Designing a nanobody against a tetratricopeptide repeat protein

The site on this actinomycete tetratricopeptide repeat protein is largely helical and mixes greasy side chains with polar and charged ones. A binder must cover the former without stranding the latter, which give up water when buried.

Target: MLLWPIRWRTPRAAIDLGDRLSSRGDLDGALRAFQRAMDSNDYHCRPGGAWWMANLLKRQGDRDAAQACYQRAIDSRHEAWAPRAATDLADMLIEQGHTAMACSYYQLAITYGDPANPDSIWARRAQERLDALLARPDD

Starting nanobody: QVQLQESGGGLVQPGGSLRLSCAASGSVGSIILMGWYRQPPGKQREWVATINDLGRTAYADSVKGRFAISRDNAKNTVYLQMNDLKPEDTAVYYCNALERGPLSWGQGTQVTVSS

In silico complex, binder last:
């Protein structure tokens, strides 16, 4: 008899499960759980699941798959997840030496921020990273 | 592959104005970000302004209040209105566009601010 709680079947519960499974080293279980959130109709959990899956794939070294998942979160235009995913994708592009493309994704993160909360953490982080890339010696 | 063509560069006196245009063609999807960069003589390319597909903008500190970026989505064209121009604004100005995946650059247009 399966004794999982009823909230286990929600998109939020799928993200929470994926996080726990990832922390225990169950990669396949975590990916399936995040995919369930990405396949949902939930406005918040669909892009959130994509972000979680992207981070797991990045940690596993699958940068092409990670980029695709970050792009799904970005495509949602979600006020929190889109700038967060754009920032994390830009960071990954910097590690690969793709500085010009990274700058564009930082700019995207800045401009996708919530206009009601223009100082969101993720937009501010993207701005800090962009400023660091653009900093010049005053020689 | 998106192709970009800048226009509107030229010679202008300090305090003058200029409007750059950049038309995009060959898009196979949505262009989610368009922007302007510039390369001053002997210096590295630097960011100027950016506009996303929702019409929201961001500017480098050195141009805030003087430059305005705008976008005509029906024409896939971005504009840079440059006011109160200074000799330090002298540069080759490049347009870029981020479609999902590739980043594309124009060939550049020269802006010279001189007496």
């Amino acid at each position: 008899m399966l004794l999982w709680p009823i909230r286990w079947r929600t998109p939020r519960a799928a993200i929470d499960l994926g996080d726990r499974l990832s922390s225990r080293g169950d990669l396949d279980g975590a990916l399936r759980a995040f995919q369930r959130a990405m396949d949902s109709n939930d406005y918040h959990c669909r892009p959130g699941g994509a972000w979680w899956m992207a981070n797991l794939l990045k940690r596993q070294g699958d940068r092409d798959a990670a980029q695709a998942c970050y792009q799904r979160a970005i495509d949602s235009r979600h006020e929190a997840w889109a700038p967060r995913a754009a920032t994390d994708l830009a960071d990954m592009l910097i590690e690969q030496g793709h500085t010009a493309m990274a700058c564009s994704y930082y700019q995207l993160a800045i401009t996708y921020g919530d206009p009601a909360n223009p100082d969101s953490i993720w937009a501010r982080r993207a701005q800090e990273r962009l400023d660091a890339l653009l900093a010049r010696p005053d020689d | 592959q998106v192709q970009l063509q800048e226009s509107g560069g030229g010679l202008v006196q300090p305090g003058g104005s200029l409007r750059l245009s950049c038309a995009a063609s060959g898009s196979v999807g949505s262009i989610i970000l368009m922007g302007w960069y510039r390369q001053p003589p002997g210096k590295q390319r630097e960011w100027v302004a950016t506009i996303n597909d929702l019409g929201r903008t961001a500017y480098a500190d050195s141009v805030k209040g003087r430059f305005a970026i705008s976008r005509d989505n029906a024409k896939n064209t971005v504009y840079l209105q440059m006011n109160d121009l200074k000799p330090e604004d002298t540069a080759v100005y490049y347009c870029n566009a981020l479609e999902r995946g590739p980043l594309s650059w124009g060939q550049g247009t020269q802006v010279t601010v001189s007496s």

Numbering is sequential along each chain, not by an antibody scheme. All structures and effects are computed, and none is confirmed by experiment. Each mutant is compared with the parent sequence, the best design so far, and mutations are always in the nanobody.

1. Q: What does tyrosine in place of Leu103 do? A: It is expected to reduce affinity sharply. This CDR3 leucine rests against target Ala100, and the mutant has no reliable binding pose. The larger ring may fit poorly there.

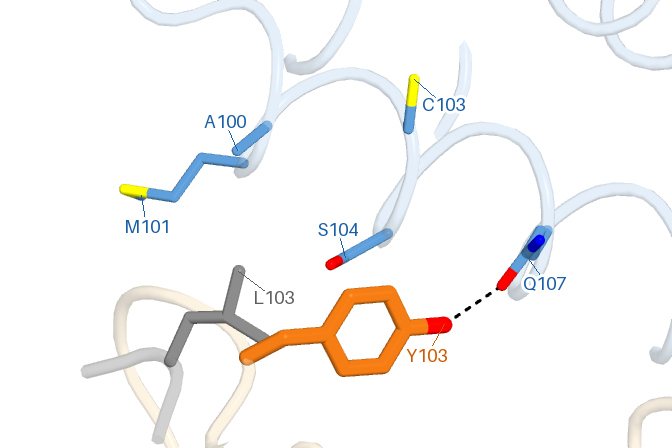
Tyrosine in place of Leu103 near target Ala100, Met101 and Ser104, with the old side chain gray, the new one orange and target residues blue. These views use one predicted model apiece and draw its polar contacts as dashes; the text follows the consensus of the predictions, so the two can differ.

2. Q: How does tyrosine in place of Gly101 fare? A: It is expected to reduce affinity. Glycine grazes target Met101 and Tyr105, whereas tyrosine finds no lasting partner and contacts shift elsewhere. CDR3 may need glycine's small size or flexibility.

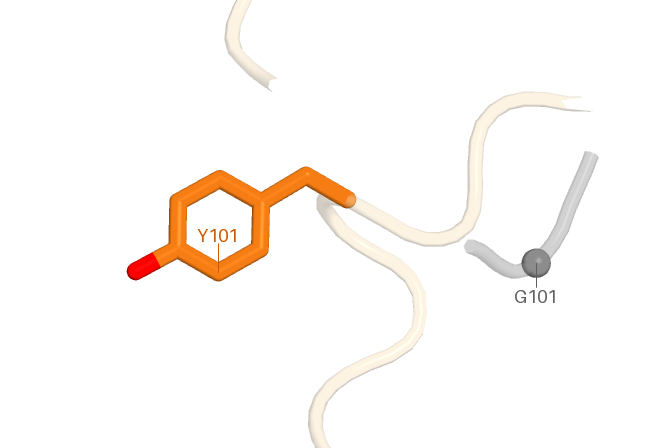
Tyrosine in place of Gly101, with the old binder overlaid on the new pose and no target residue close enough to draw.

3. Q: What follows from glycine in place of Ile32 plus tyrosine in place of Arg56? A: A large drop in affinity is expected. Ile32 in CDR1 covers target Leu108, while Arg56 in CDR2 lies on target Thr111 and hydrogen-bonds to the backbone of Tyr112 and Gly113. No dependable pose remains, and neither mutation can be singled out.

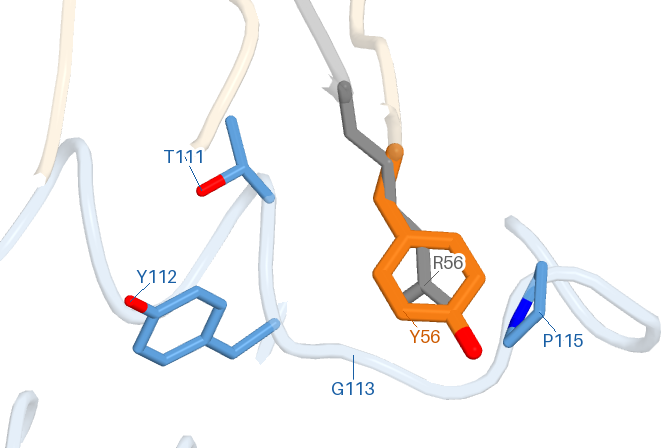
Tyrosine in place of Arg56, with target Thr111, Tyr112 and Gly113.

4. Q: What about glutamine in place of Arg100 with lysine in place of Leu103? A: The pair is expected to reduce affinity greatly. The parent's Arg100 touches target Gln71 and forms a salt bridge with Asp75, and its Leu103 meets target Ala100. The mutant has no credible pose, and either mutation could be responsible.

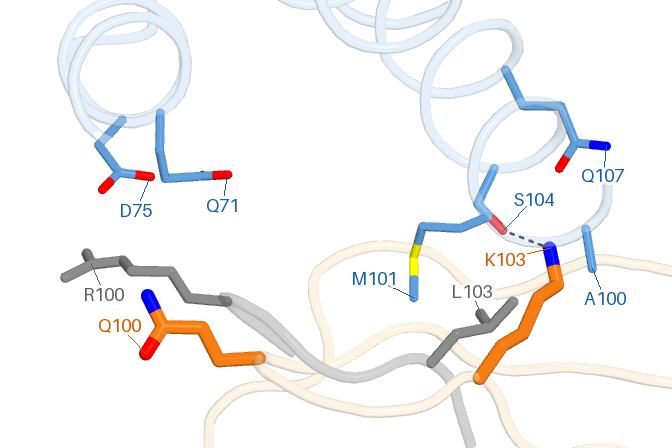
Glutamine in place of Arg100 and lysine in place of Leu103, with target Gln71, Asp75 and Ala100.

5. Q: What is the effect of tyrosine in place of Leu54? A: Much lower affinity is expected. This CDR2 leucine leans on target Tyr112. Two aromatic rings can stack, but no reliable pose emerges, perhaps because the space suits a smaller side chain.

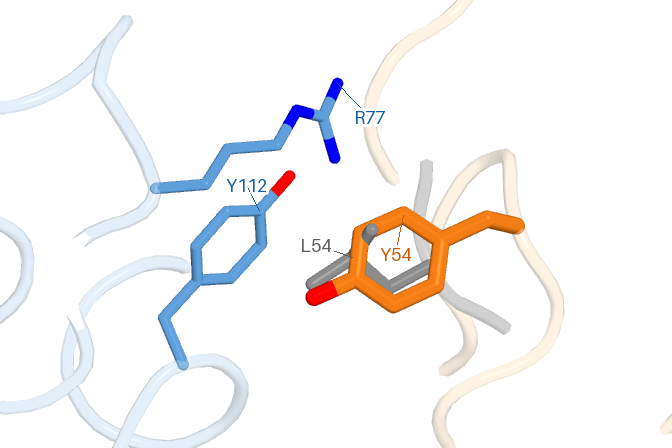
Tyrosine in place of Leu54, with target Arg77 and Tyr112.

6. Q: What happens with glycine in place of Arg56? A: It is expected to enhance affinity greatly, and becomes the parent sequence. Arginine's backbone hydrogen bonds disappear, glycine only brushes target Thr111, and the binder's Asn52 and Asp53 lose contacts too. Those losses cannot explain a gain; glycine may relieve crowding or strain in CDR2.

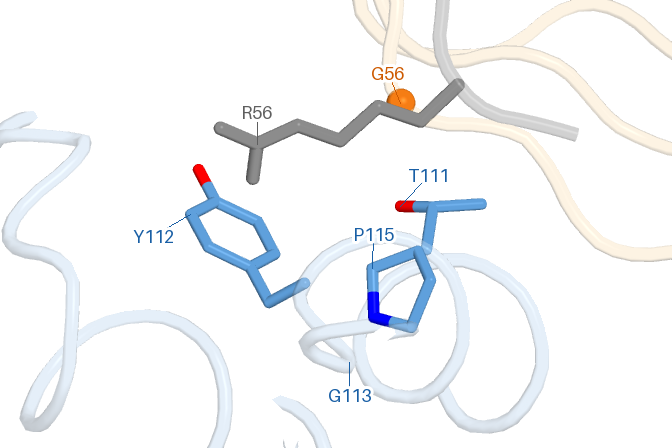
Glycine in place of Arg56, with target Thr111, Tyr112 and Gly113.

7. Q: How does tyrosine in place of Leu33 compare? A: It is expected to reduce affinity substantially. Leucine nestles against target Ser104, Gln107 and Leu108. Tyrosine adds hydrogen bonds to Ser104 and Gln107, but the binder's Thr50 loses its hold on Gln107, suggesting that the ring disrupts a better arrangement.

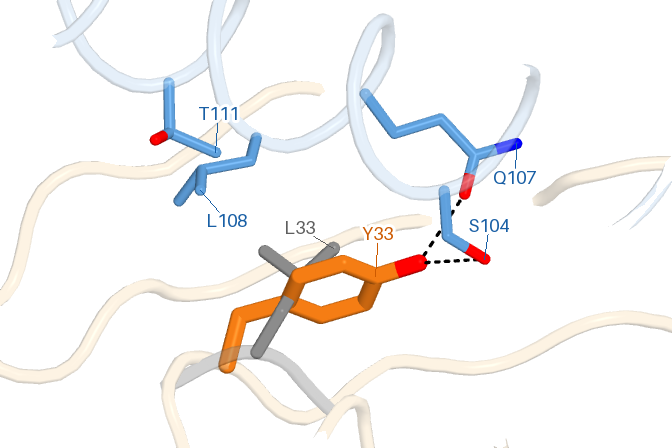
Tyrosine in place of Leu33, with target Ser104, Gln107 and Leu108.

8. Q: What does leucine in place of Pro102 bring? A: It is expected to enhance affinity and is carried forward. Both residues merely skim target Met101, but the backbone of the binder's Gly101 now hydrogen-bonds to target Tyr105. Removing proline's ring probably lets CDR3 settle better.

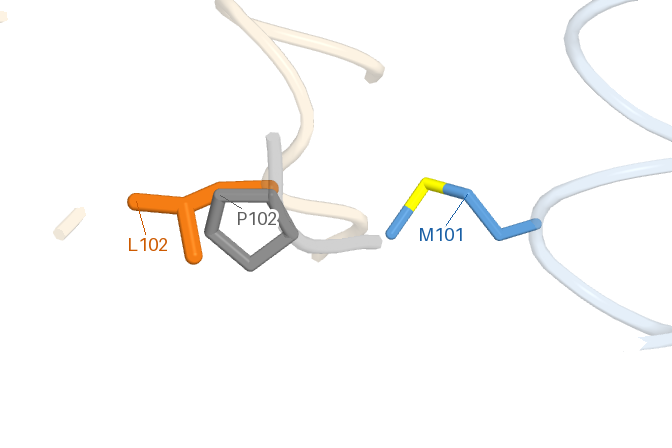
Leucine in place of Pro102, with target Met101.

9. Q: And threonine in place of Gly56? A: Affinity is expected to fall steeply. Threonine makes fuller contact with target Thr111, while the binder's Ser30 loses target Arg77 and its Ala58 loses target Ile110. A branched side chain may disfavor a loop shape that glycine allows.

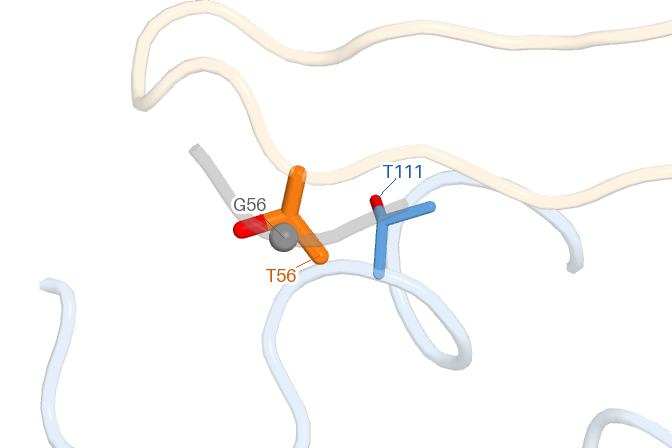
Threonine in place of Gly56, with target Thr111.

10. Q: What comes of isoleucine in place of Gly56 with tyrosine in place of Ala58? A: Together they are expected to reduce affinity greatly. Isoleucine presses on target Thr111, and tyrosine keeps alanine's contact with target Ile110 while hydrogen-bonding to Gln127. However, the binder's Trp47 and Thr50 lose packing on target Leu130 and Gln107, respectively. The result echoes mutant 9, though tyrosine's share is unknown.

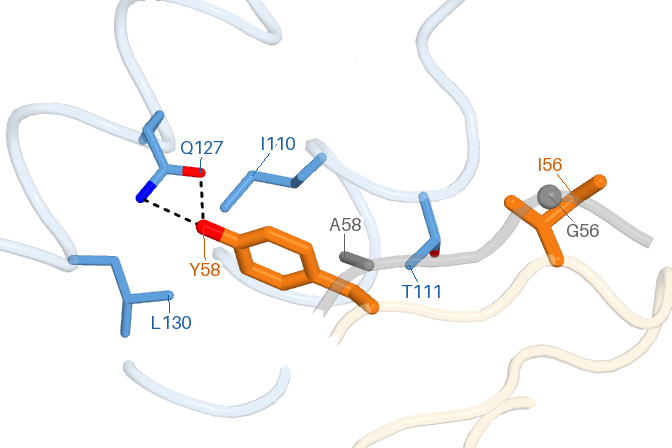
Isoleucine in place of Gly56 and tyrosine in place of Ala58, with target Ile110, Thr111 and Gln127.

11. Q: What does leucine in place of Arg100 change? A: Expected affinity is about the same, so the parent stays. The salt bridge to target Asp75 gives way to packing on Ile74 and Asp75, which apparently compensates. The binder's Ser30 again loses target Arg77, so that bond seems dispensable.

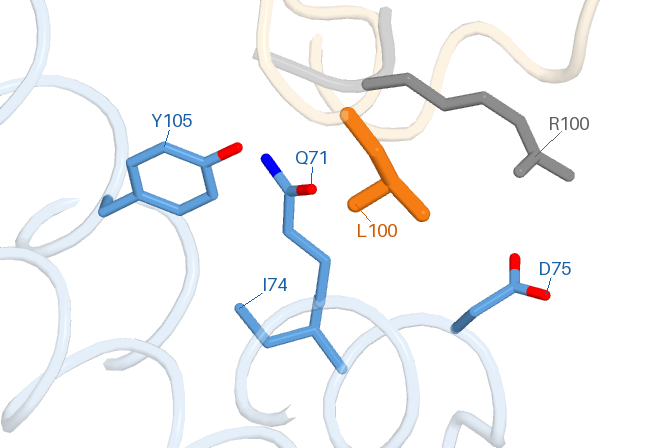
Leucine in place of Arg100, with target Ile74 and Asp75.

12. Q: How does glutamine in place of Leu102 perform? A: It is expected to leave affinity essentially unchanged, and is not kept. Like leucine, it hardly reaches target Met101. The hydrogen bond from the binder's Gly101 to target Tyr105 vanishes, so that bond alone probably does not explain mutant 8.

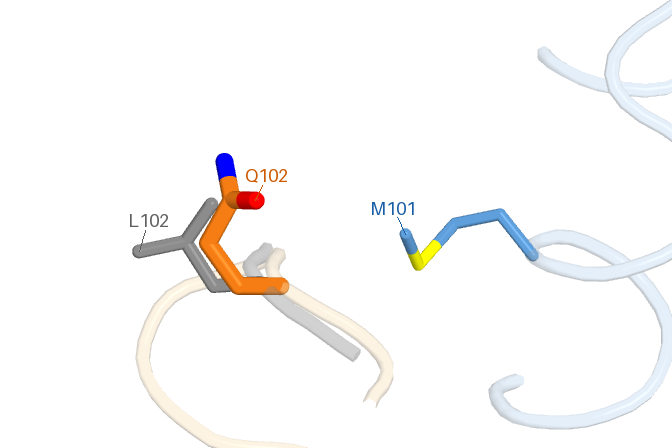
Glutamine in place of Leu102, with target Met101.

13. Q: What does tyrosine in place of Leu103 do in the current parent? A: It is expected to reduce affinity. Tyrosine retains leucine's contacts with target Ala100 and Met101 and adds a hydrogen bond to Ser104. These contacts do not explain the decline, though a poorly fitting ring would also account for mutant 1.

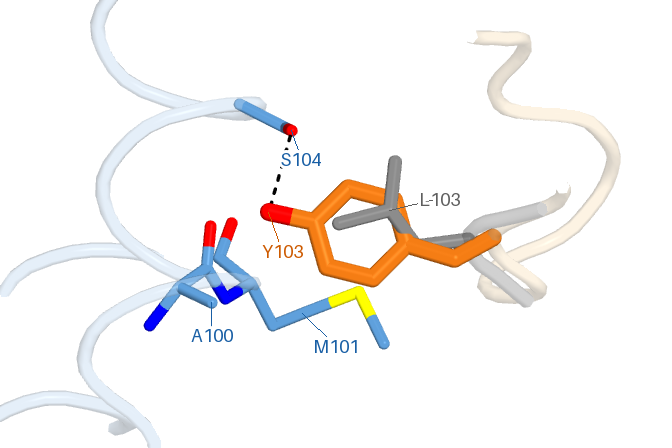
Tyrosine in place of Leu103, with target Ala100, Met101 and Ser104.

14. Q: What results from arginine in place of Ile32 with proline in place of Arg100? A: The combination is expected to enhance affinity and becomes the parent sequence. Arg32 keeps isoleucine's contact with target Leu108 and takes over the salt bridge to Asp75, despite the like charge of nearby target Arg77. Pro100 sits against target Gln71, and the binder's Asn52 and Asp53 regain target Tyr112. Neither mutation can be credited alone.

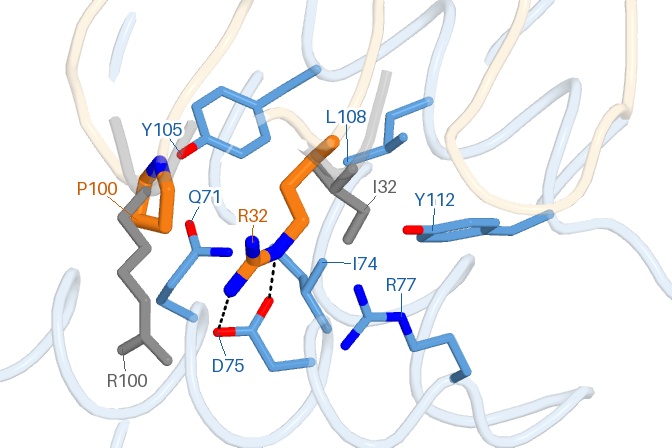
Arginine in place of Ile32 and proline in place of Arg100, with target Gln71, Asp75, Arg77 and Leu108.

15. Q: What about serine in place of Gly29? A: No appreciable change in affinity is expected, and the parent stands. Neither residue at this CDR1 position holds a lasting contact with the target.

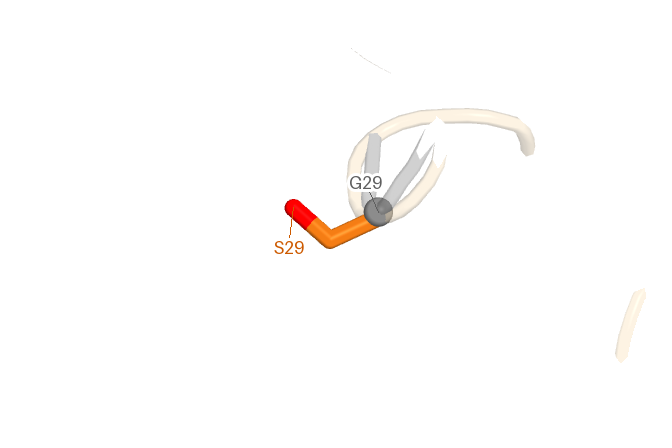
Serine in place of Gly29, with no target residue close enough to draw.

16. Q: What if serine in place of Gly29 accompanies arginine in place of Leu102? A: Expected affinity again holds level, and neither is kept. Ser29 stays clear of the target, and arginine, like leucine, only grazes target Met101. Even a charge seems tolerable at this peripheral position.

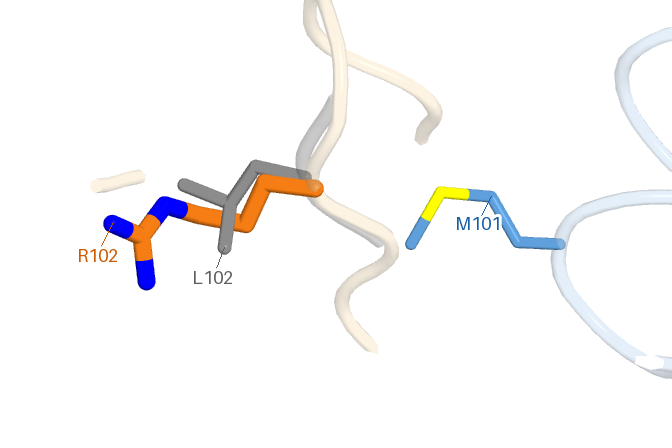
Arginine in place of Leu102, with target Met101.

17. Q: What is the effect of proline in place of Leu102? A: It is expected to reduce affinity sharply. The faint contact with target Met101 persists, while the binder's Gly101 loses its bond to target Tyr105. Glutamine loses that bond harmlessly, so proline's backbone constraint is the likelier cause.

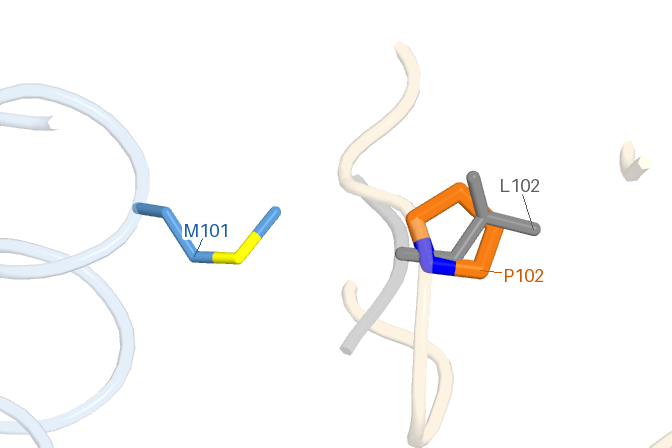
Proline in place of Leu102, with target Met101.

18. Q: How does histidine in place of Pro100 fare? A: A large reduction in affinity is expected. Histidine trades proline's packing on target Gln71 for a hydrogen bond to Asp75. The binder's Asn52 and Asp53 also lose target Tyr112, suggesting that the whole nanobody shifts.

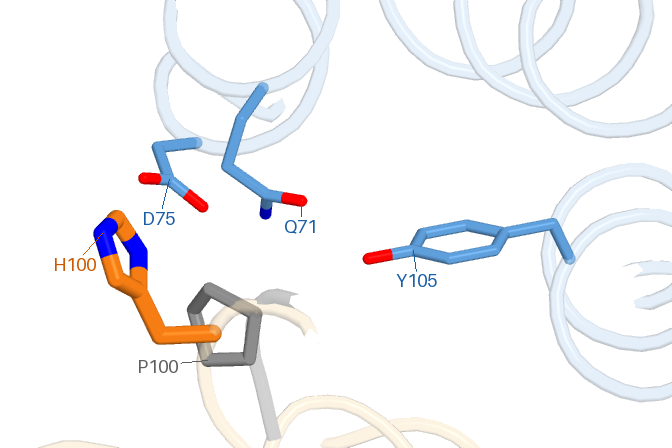
Histidine in place of Pro100, with target Gln71, Asp75 and Tyr105.

The best design is mutant 14, which carries Arg32, Gly56, Pro100 and Leu102. It has a confidently modelled interface and is expected to bind far more tightly than the starting nanobody.

Final nanobody: QVQLQESGGGLVQPGGSLRLSCAASGSVGSIRLMGWYRQPPGKQREWVATINDLGGTAYADSVKGRFAISRDNAKNTVYLQMNDLKPEDTAVYYCNALEPGLLSWGQGTQVTVSS

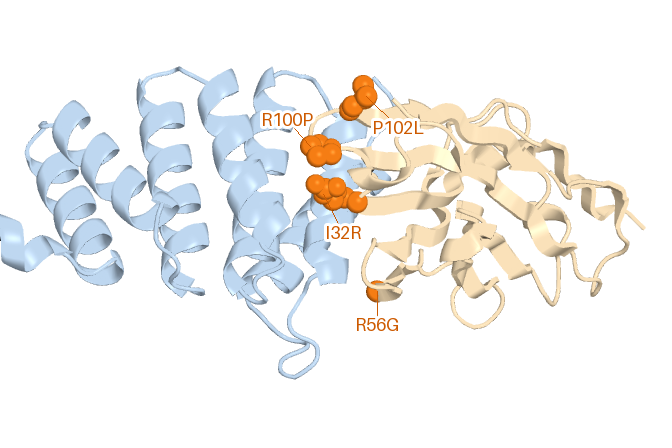
The final complex, with the target pale blue, the binder pale orange and side chains that differ from the start as orange spheres.

The predictions favor aliphatic side chains along the target's helices: binder Leu33 on Ser104, Gln107 and Leu108, binder Leu98 on Ser104 and Tyr105, and binder Leu103 on Ala100 and Met101. The binder's Trp47 covers target Leu130 and Leu134, and its Leu54 meets target Tyr112. Polar groups supply the rest: binder Tyr37 and Thr50 hydrogen-bond to Gln107, binder Asn52 to Thr111, and binder Asp53 pairs with Arg77. Arginine at binder position 32, together with proline at 100, is favored for engaging target Asp75 and Gln71.

The predictions also favor glycine at binder positions 56 and 101, while 102 accepts leucine, glutamine or arginine. They argue against proline at 102, histidine at 100, branched residues at 56, and tyrosine at 33, 54, 101 or 103, even where these add a hydrogen bond.